Engineer: The target is thioredoxin from Alphaproteobacteria: MKRRDFLTLGALGTAALALPSVALGDELVYRPGIVEQELKAGRLVLLDFYAPWCGTCRAQRRVIEALRAENPEYDRRIAFVEVDWDSHRKAEITRKLKIPRRSTLVLLSPEGEVGRVVAETSREAIKGLLDWAVEGS

The starting nanobody, numbered sequentially along its chain, is: QVQLVESGGGLVQVGGSLRLSCVVSGSISDSNFLGWYRQAPGKRREMVADINYNGLTKYAGSVKGRFTISRDNAKKTSYLQMNNVKPEDTGVYYCRLLSIGEYWGQGTQVTVSS

Predicted structure:
């Protein structure tokens, strides 16, 4: 949120100002094109097929949040993108990636899918997936 | 039960080549990573190369262009081809599987002599 100290703050593109300041560490919301956009920006993309009613999804989210708090390189190297399960279960992205259920985490690179975690909540599995993005960089 | 068995370690002269193999036994998910890590005396264990189920690879900068990781999913085997080896490549090489859990081999010694 910006203070208005001047009457003429040149009209910036509405898309840039339509998005509030997004702190590093926040989650992006899936929309068509976001994966390509983030990959072109030099980040890998973690798609989190998530439903608010899903306990496994919340458990995975807690693990991801803990990992991100412990190592800020994850936020530098990975765009974390939530894909709402209820609205995307039959969407093209879901079919193309053959997502079997909510609580699926998929890491994408410009060269293709790096890996996925399906319904697994263990720290070891999730950390192993995210570590691809930061190891050997 | 998942087990990893490395082979192919040994003595190699500077500039030479060596091929490591790791055979995975047991049932594993399709979404997995097979990798090679190494530990030199007095150093932390470090990633050397990693390969996902679909063949996408990643290398440590120090080995890029000299080492090649590959895998044969039918044989549940990963290979590390080490070319143009240097004294800095000396260490214990560990095979790693990341699947539902993380599994390690016992390690195989690679010694680069001049």
């Amino acid at each position: 949120m910006k203070r208005r100290d001047f009457l003429t703050l040149g009209a910036l593109g509405t898309a840039a100002l339509a998005l509030p300041s997004v702190a590093l560490g926040d989650e992006l919301v899936y929309r068509p094109g976001i994966v390509e956009q983030e990959l072109k920006a030099g980040r890998l993309v973690l798609l989190d097929f998530y439903a608010p009613w899903c306990g496994t999804c919340r458990a995975q989210r807690r693990v991801i949040e803990a990992l991100r708090a412990e190592n800020p390189e994850y936020d530098r190297r990975i765009a974390f993108v939530e894909v709402d399960w209820d609205s995307h279960r039959k969407a093209e992205i879901t079919r193309k990636l053959k997502i079997p259920r909510r609580s699926t985490l998929v890491l994408l690179s410009p060269e293709g899918e790096v890996g996925r975690v399906v319904a697994e909540t263990s720290r070891e599995a999730i950390k192993g997936l995210l570590d691809w993005a930061v190891e050997g960089s | 039960q998942v087990q990893l068995v490395e082979s192919g370690g040994g003595l190699v002269q500077v500039g030479g080549s060596l091929r490591l193999s790791c055979v995975v036994s047991g049932s594993i998910s399709d979404s997995n990573f097979l990798g090679w890590y190494r530990q030199a005396p007095g150093k932390r264990r470090e990633m050397v190369a990693d390969i996902n189920y679909n063949g996408l690879t990643k290398y440590a900068g120090s080995v890029k262009g000299r080492f090649t990781i590959s895998r044969d999913n039918a044989k549940k085997t990963s290979y590390l081809q080490m070319n143009n080896v240097k004294p800095e490549d000396t260490g214990v090489y560990y095979c790693r599987l990341l699947s539902i859990g993380e599994y390690w081999g016992q390690g195989t010694q690679v010694t680069v002599s001049s």

Analyst: All structures and binding effects discussed here are computed predictions, not measurements.

Engineer: What does F33L do in the binder's CDR1?

Analyst: It underperforms the starting design, our baseline, in silico. Phe33 rests against the target's Val114 and Trp132. Leucine may fit that hydrophobic patch less well, but the mutant has no reliable pose from which to read new contacts.

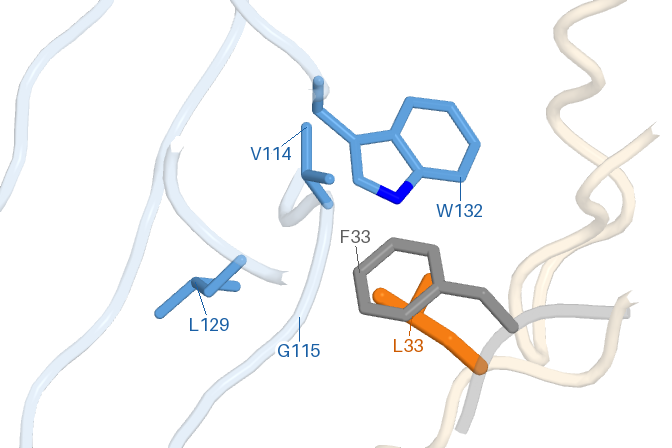
F33L is shown near target Val114 and Trp132, with the old side chain gray, the new one orange and target residues blue. Here and below, any dashes link polar atoms that lie close in one sampled model; the description keeps to bonds found in a majority of the models.

Engineer: And F33M, at the same position?

Analyst: That is also expected to hurt. Methionine is hydrophobic but flexible, so it may sit less steadily against target Val114 and Trp132. The mutant's placement is too uncertain to confirm this.

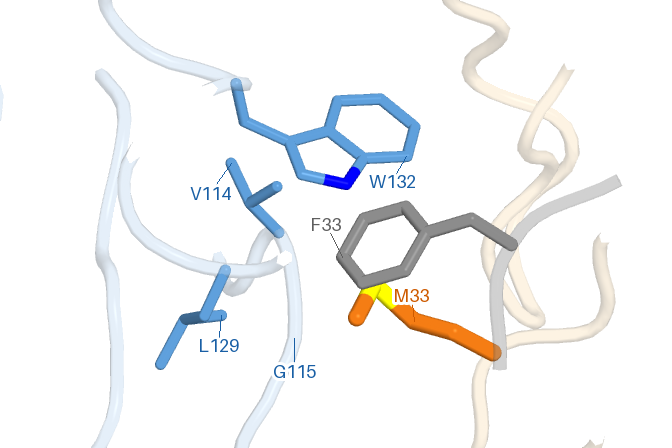
F33M appears beside target Val114, Gly115, Leu129 and Trp132.

Engineer: What about N52V in CDR2?

Analyst: It underperforms in silico. The binder's Asn52 hydrogen-bonds to the backbone of target strand residues Glu113 and Val114. Valine's side chain cannot make those bonds, a plausible reason that no convincing pose emerges.

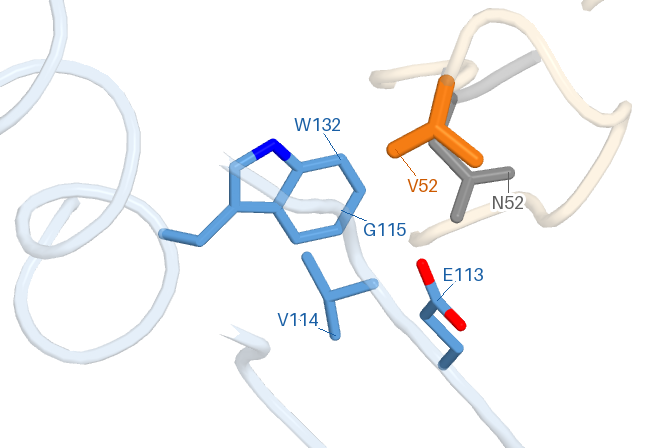
N52V is drawn with target Glu113, Val114 and Trp132.

Engineer: How does F33L/I51Y fare?

Analyst: The pair is expected to hurt. Ile51 in CDR2 has no persistent target contact, and the mutant cannot be placed reliably. F33L already underperforms alone, so this says little about the tyrosine.

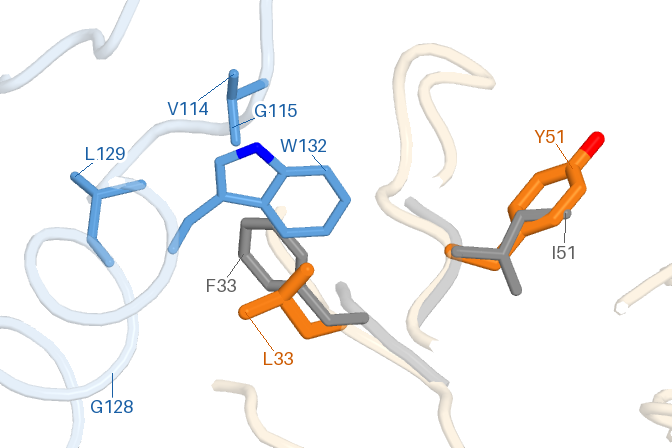
F33L/I51Y is laid onto the earlier design's pose, near target Val114, Leu129 and Trp132.

Engineer: What happens with L56S/I100D, in CDR2 and CDR3?

Analyst: In silico, it underperforms. Binder Leu56 lies against target Glu111, Val114 and Trp132, while Ile100 grazes Glu120, Ser122 and Ala125. Losing hydrophobic surface or adding an acid near Glu120 could be costly, but the pose is uncertain and the two effects cannot be separated.

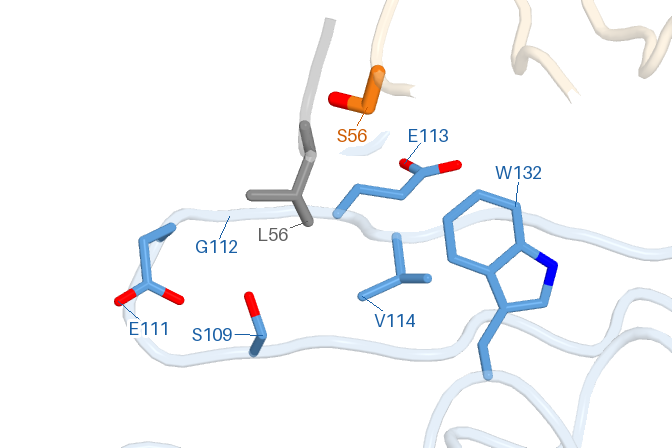
L56S is shown with target Glu111, Val114 and Trp132.

Engineer: And F33W/L56I?

Analyst: This is expected to hurt, leaving the starting design as the baseline. Both original side chains meet target Val114 and Trp132. A larger ring or different branching might disturb that shared packing, though there is no dependable pose to check.

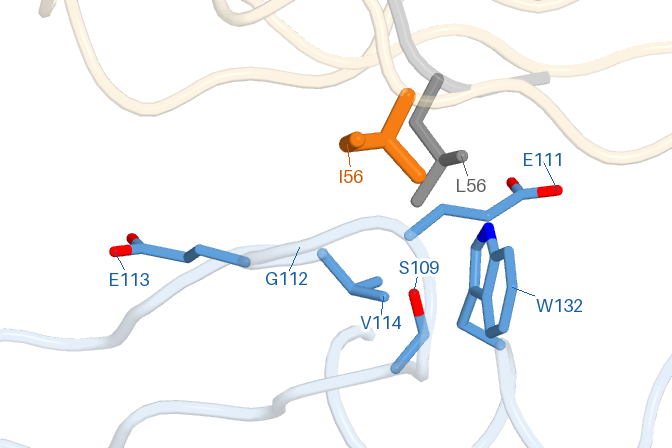
L56I appears among target Glu111, Val114 and Trp132.

Engineer: What does G101A do in CDR3?

Analyst: It outperforms in silico and becomes the baseline. Gly101 has no stable contact, and alanine only brushes target Glu124. Elsewhere, the backbone of binder Ile100 gains a hydrogen bond to target Ser122, and binder Lys58 gains one to the backbone of Asp131. Alanine may act indirectly, by restricting the loop's flexibility.

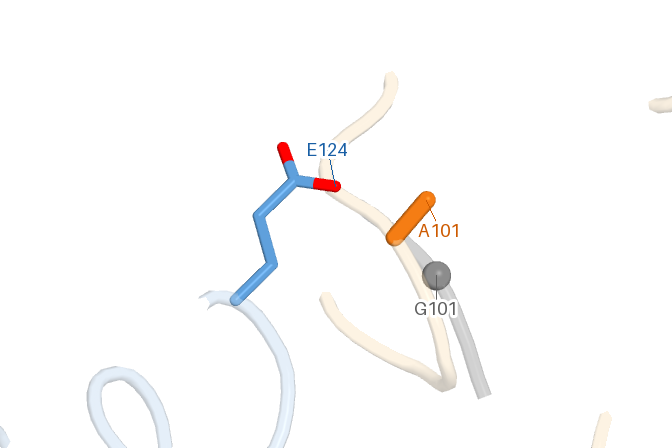
G101A is drawn beside target Glu124.

Engineer: How about I100Y/E102L, on either side of that alanine?

Analyst: It outperforms by a wide margin in silico, and both mutations carry forward. Leu102 settles against target Glu124, which Glu102 only skims, plausibly replacing charge repulsion with packing. Tyr100 lightly touches target Glu120, and the backbone bond to Ser122 is lost. Binder Phe33 adds contact with Gly115, while Lys58 trades its Asp131 bond and Glu135 packing for both kinds of contact with Gly136. This mutant alone cannot divide the credit.

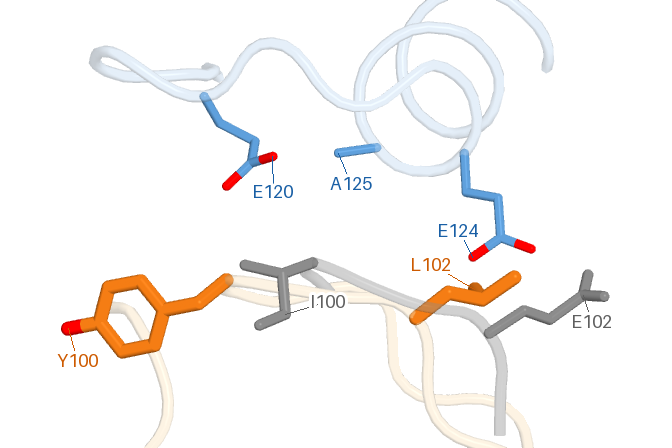
I100Y/E102L is shown with target Glu120, Glu124 and Ala125.

Engineer: What does F33I do on this baseline?

Analyst: It is expected to help, and it is kept. Ile33 retains target Val114 and Trp132 but gives up Gly115 and Leu129. Binder Leu98 now reaches Leu129, Asn52 reaches Trp132, and Ser31 moves its hydrogen bond from the Arg116 backbone to Glu113. Binder Tyr37 loses its bond to Glu135, and Leu56 leaves Val114.

Isoleucine branches close to the backbone, which may let its neighbors settle differently. Leucine and methionine underperform on an earlier baseline, so shape and context could both matter.

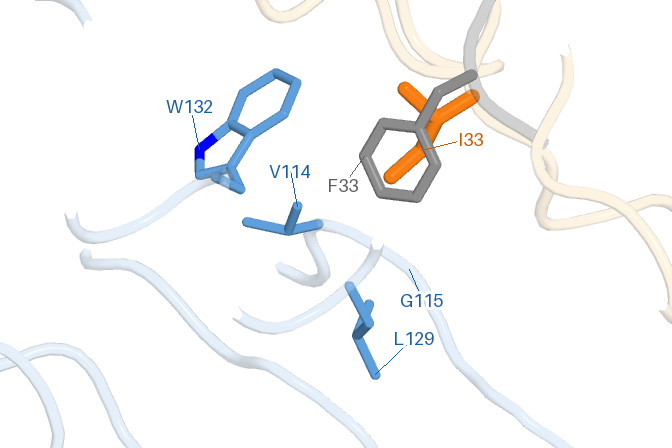
F33I appears with target Val114, Gly115, Leu129 and Trp132.

Engineer: What comes of S31N/L56I?

Analyst: That mutant underperforms in silico. In CDR1, Asn31 touches target Glu113 and Arg116 but lacks serine's hydrogen bond to Glu113. Ile56 keeps leucine's partners, Glu111 and Trp132. The missing bond is a possible cause, but L56I appears in two underperforming pairs and could contribute.

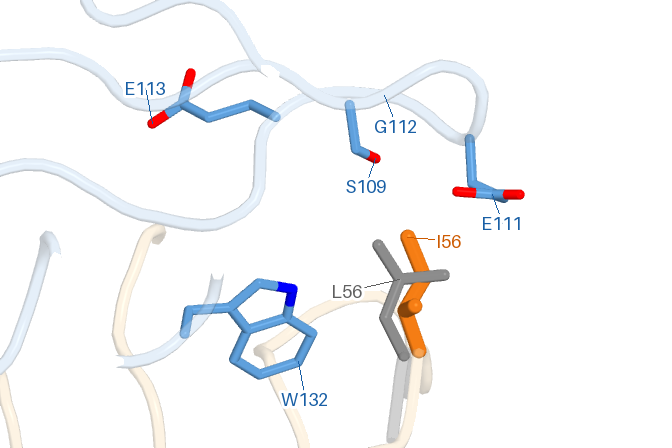
L56I is drawn near target Glu111, Glu113 and Trp132.

Engineer: And L102G?

Analyst: It is expected to hurt. Binder Leu102 lies against Glu124 and Ala125 on a target helix, which glycine hardly reaches. That suggests the side chain's packing is useful in itself, although glycine may also loosen the loop.

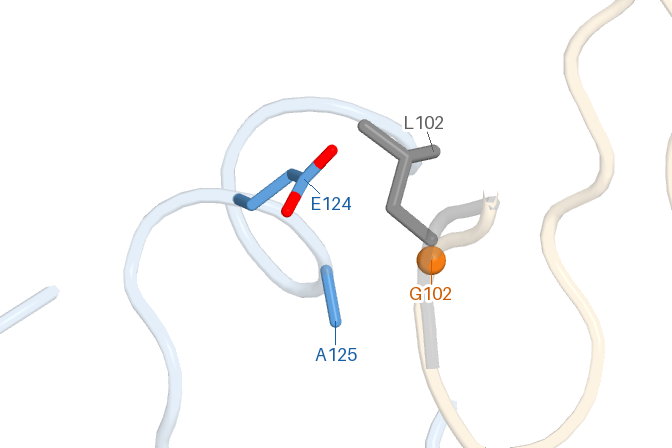
L102G is shown beside target Glu124 and Ala125.

Engineer: What about T57S in CDR2?

Analyst: It comes out about level in silico, so Thr57 stays. Either residue makes only glancing contact with target Trp132, and threonine's extra methyl group seems to matter little.

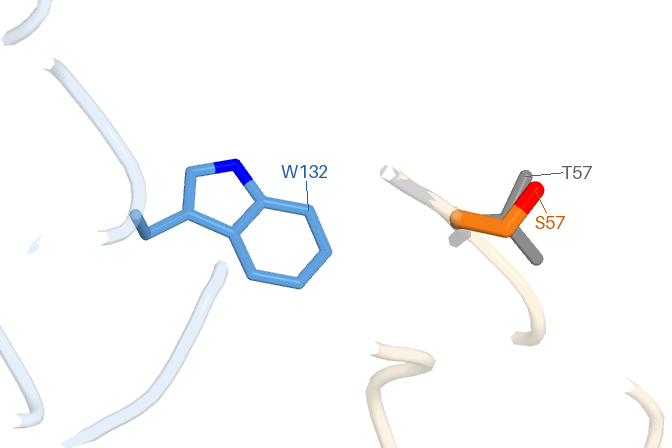
T57S appears next to target Trp132.

Engineer: How does the reversion L102E compare?

Analyst: It underperforms heavily in silico. Glutamate still lies against target Glu124 and Ala125, so the likely problem is putting one negative charge beside another. Binder Lys58, Tyr59 and Lys64 also lose contacts with target Ser137, though Lys58 gains a bond to the Glu135 backbone. This supports Leu102 as a major contributor to the earlier paired gain.

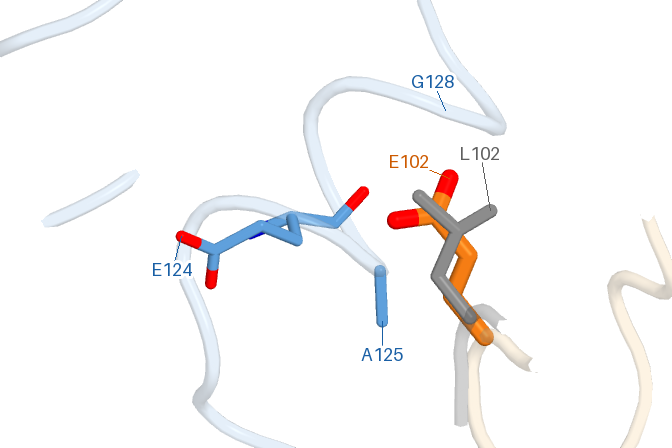
L102E is drawn with target Glu124, Ala125 and Gly128.

Engineer: And Y100H?

Analyst: Essentially no change is expected, and the baseline keeps Tyr100. Histidine rests on target Val118, whereas tyrosine just grazes Glu120. A new contact does not necessarily improve predicted binding.

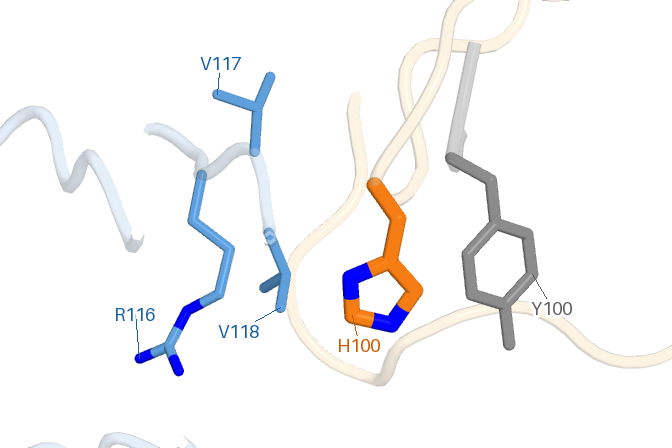
Y100H is shown near target Arg116, Val117 and Val118.

Engineer: What does D50Y/Y53H do in CDR2?

Analyst: The pair outperforms in silico and joins the baseline. Tyr50 keeps aspartate's contact with target Trp132 and adds a hydrogen bond to Glu135. His53 meets target Glu113, whereas Tyr53 has no lasting contact. Binder Tyr37 regains its bond to Glu135, Lys58 bonds to that residue's backbone, and Met47 contacts Gly136. A neutral hydrogen-bond donor probably suits Glu135 better than another acid does, but neither mutation is isolated.

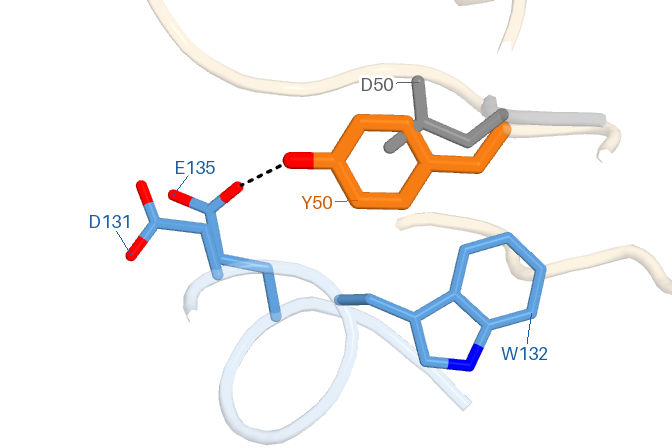
D50Y appears with target Asp131, Trp132 and Glu135.

Engineer: How about N52V/L98F?

Analyst: It is expected to hurt badly. Val52 touches target Val114 and Trp132 but loses the hydrogen bonds to the Glu113 and Val114 backbone. In CDR3, Phe98 keeps leucine's contacts with Ala125 and Leu129 and spreads onto Arg116, Val117 and Gly128, while binder Ser31 loses Arg116. The lost bonds fit the earlier N52V result, though crowding by phenylalanine may contribute.

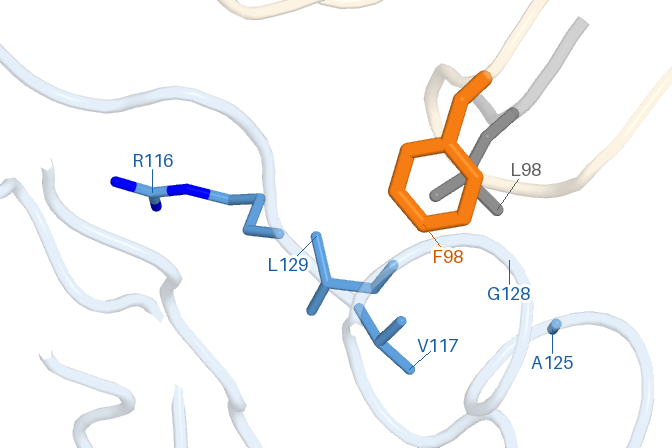
L98F is drawn among target Arg116, Val117, Ala125, Gly128 and Leu129.

Engineer: Which design is best overall?

Analyst: The one carrying F33I/D50Y/Y53H/I100Y/G101A/E102L far outperforms the start in silico, with a confidently predicted interface. Its sequence is: QVQLVESGGGLVQVGGSLRLSCVVSGSISDSNILGWYRQAPGKRREMVAYINHNGLTKYAGSVKGRFTISRDNAKKTSYLQMNNVKPEDTGVYYCRLLSYALYWGQGTQVTVSS

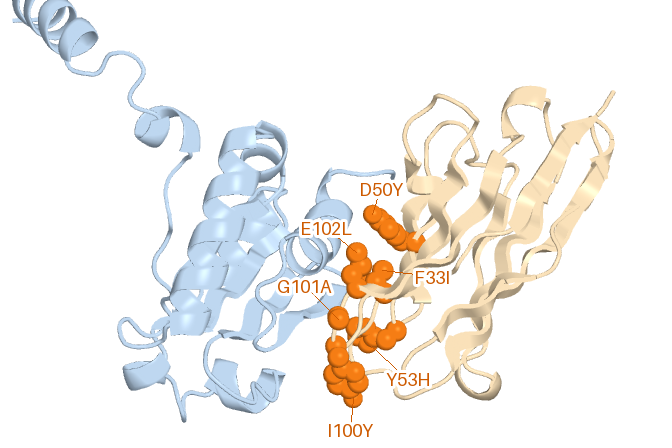
The whole final complex shows the target in pale blue and the binder in pale orange, with side chains that differ from the start as orange spheres.

Engineer: So what does this target want from a binder?

Analyst: The predictions favor hydrophobic packing around target Trp132, supplied by binder Ile33, Tyr50 and Leu56, with Ile33 also covering Val114. Along the target helix, they favor Leu102 against Glu124 and Ala125, with Leu98 alongside on Ala125 and Leu129.

Polar side chains border this patch. Binder Asn52 bonds to the target strand's backbone and Ser31 to Glu113, where His53 also rests. Tyr37 and Tyr50 bond to target Glu135, while Lys58, Tyr59 and Lys64 hold the target's C-terminal end. Alanine is preferred to glycine at binder position 101, and positions 57 and 100 tolerate serine and histidine, respectively.

The clearest thing to avoid is an acid at binder position 102, beside target Glu124. The predictions also disfavor removing that side chain or replacing Asn52 with a nonpolar valine, and at position 33 they suggest that being hydrophobic is not enough without the shape to fit.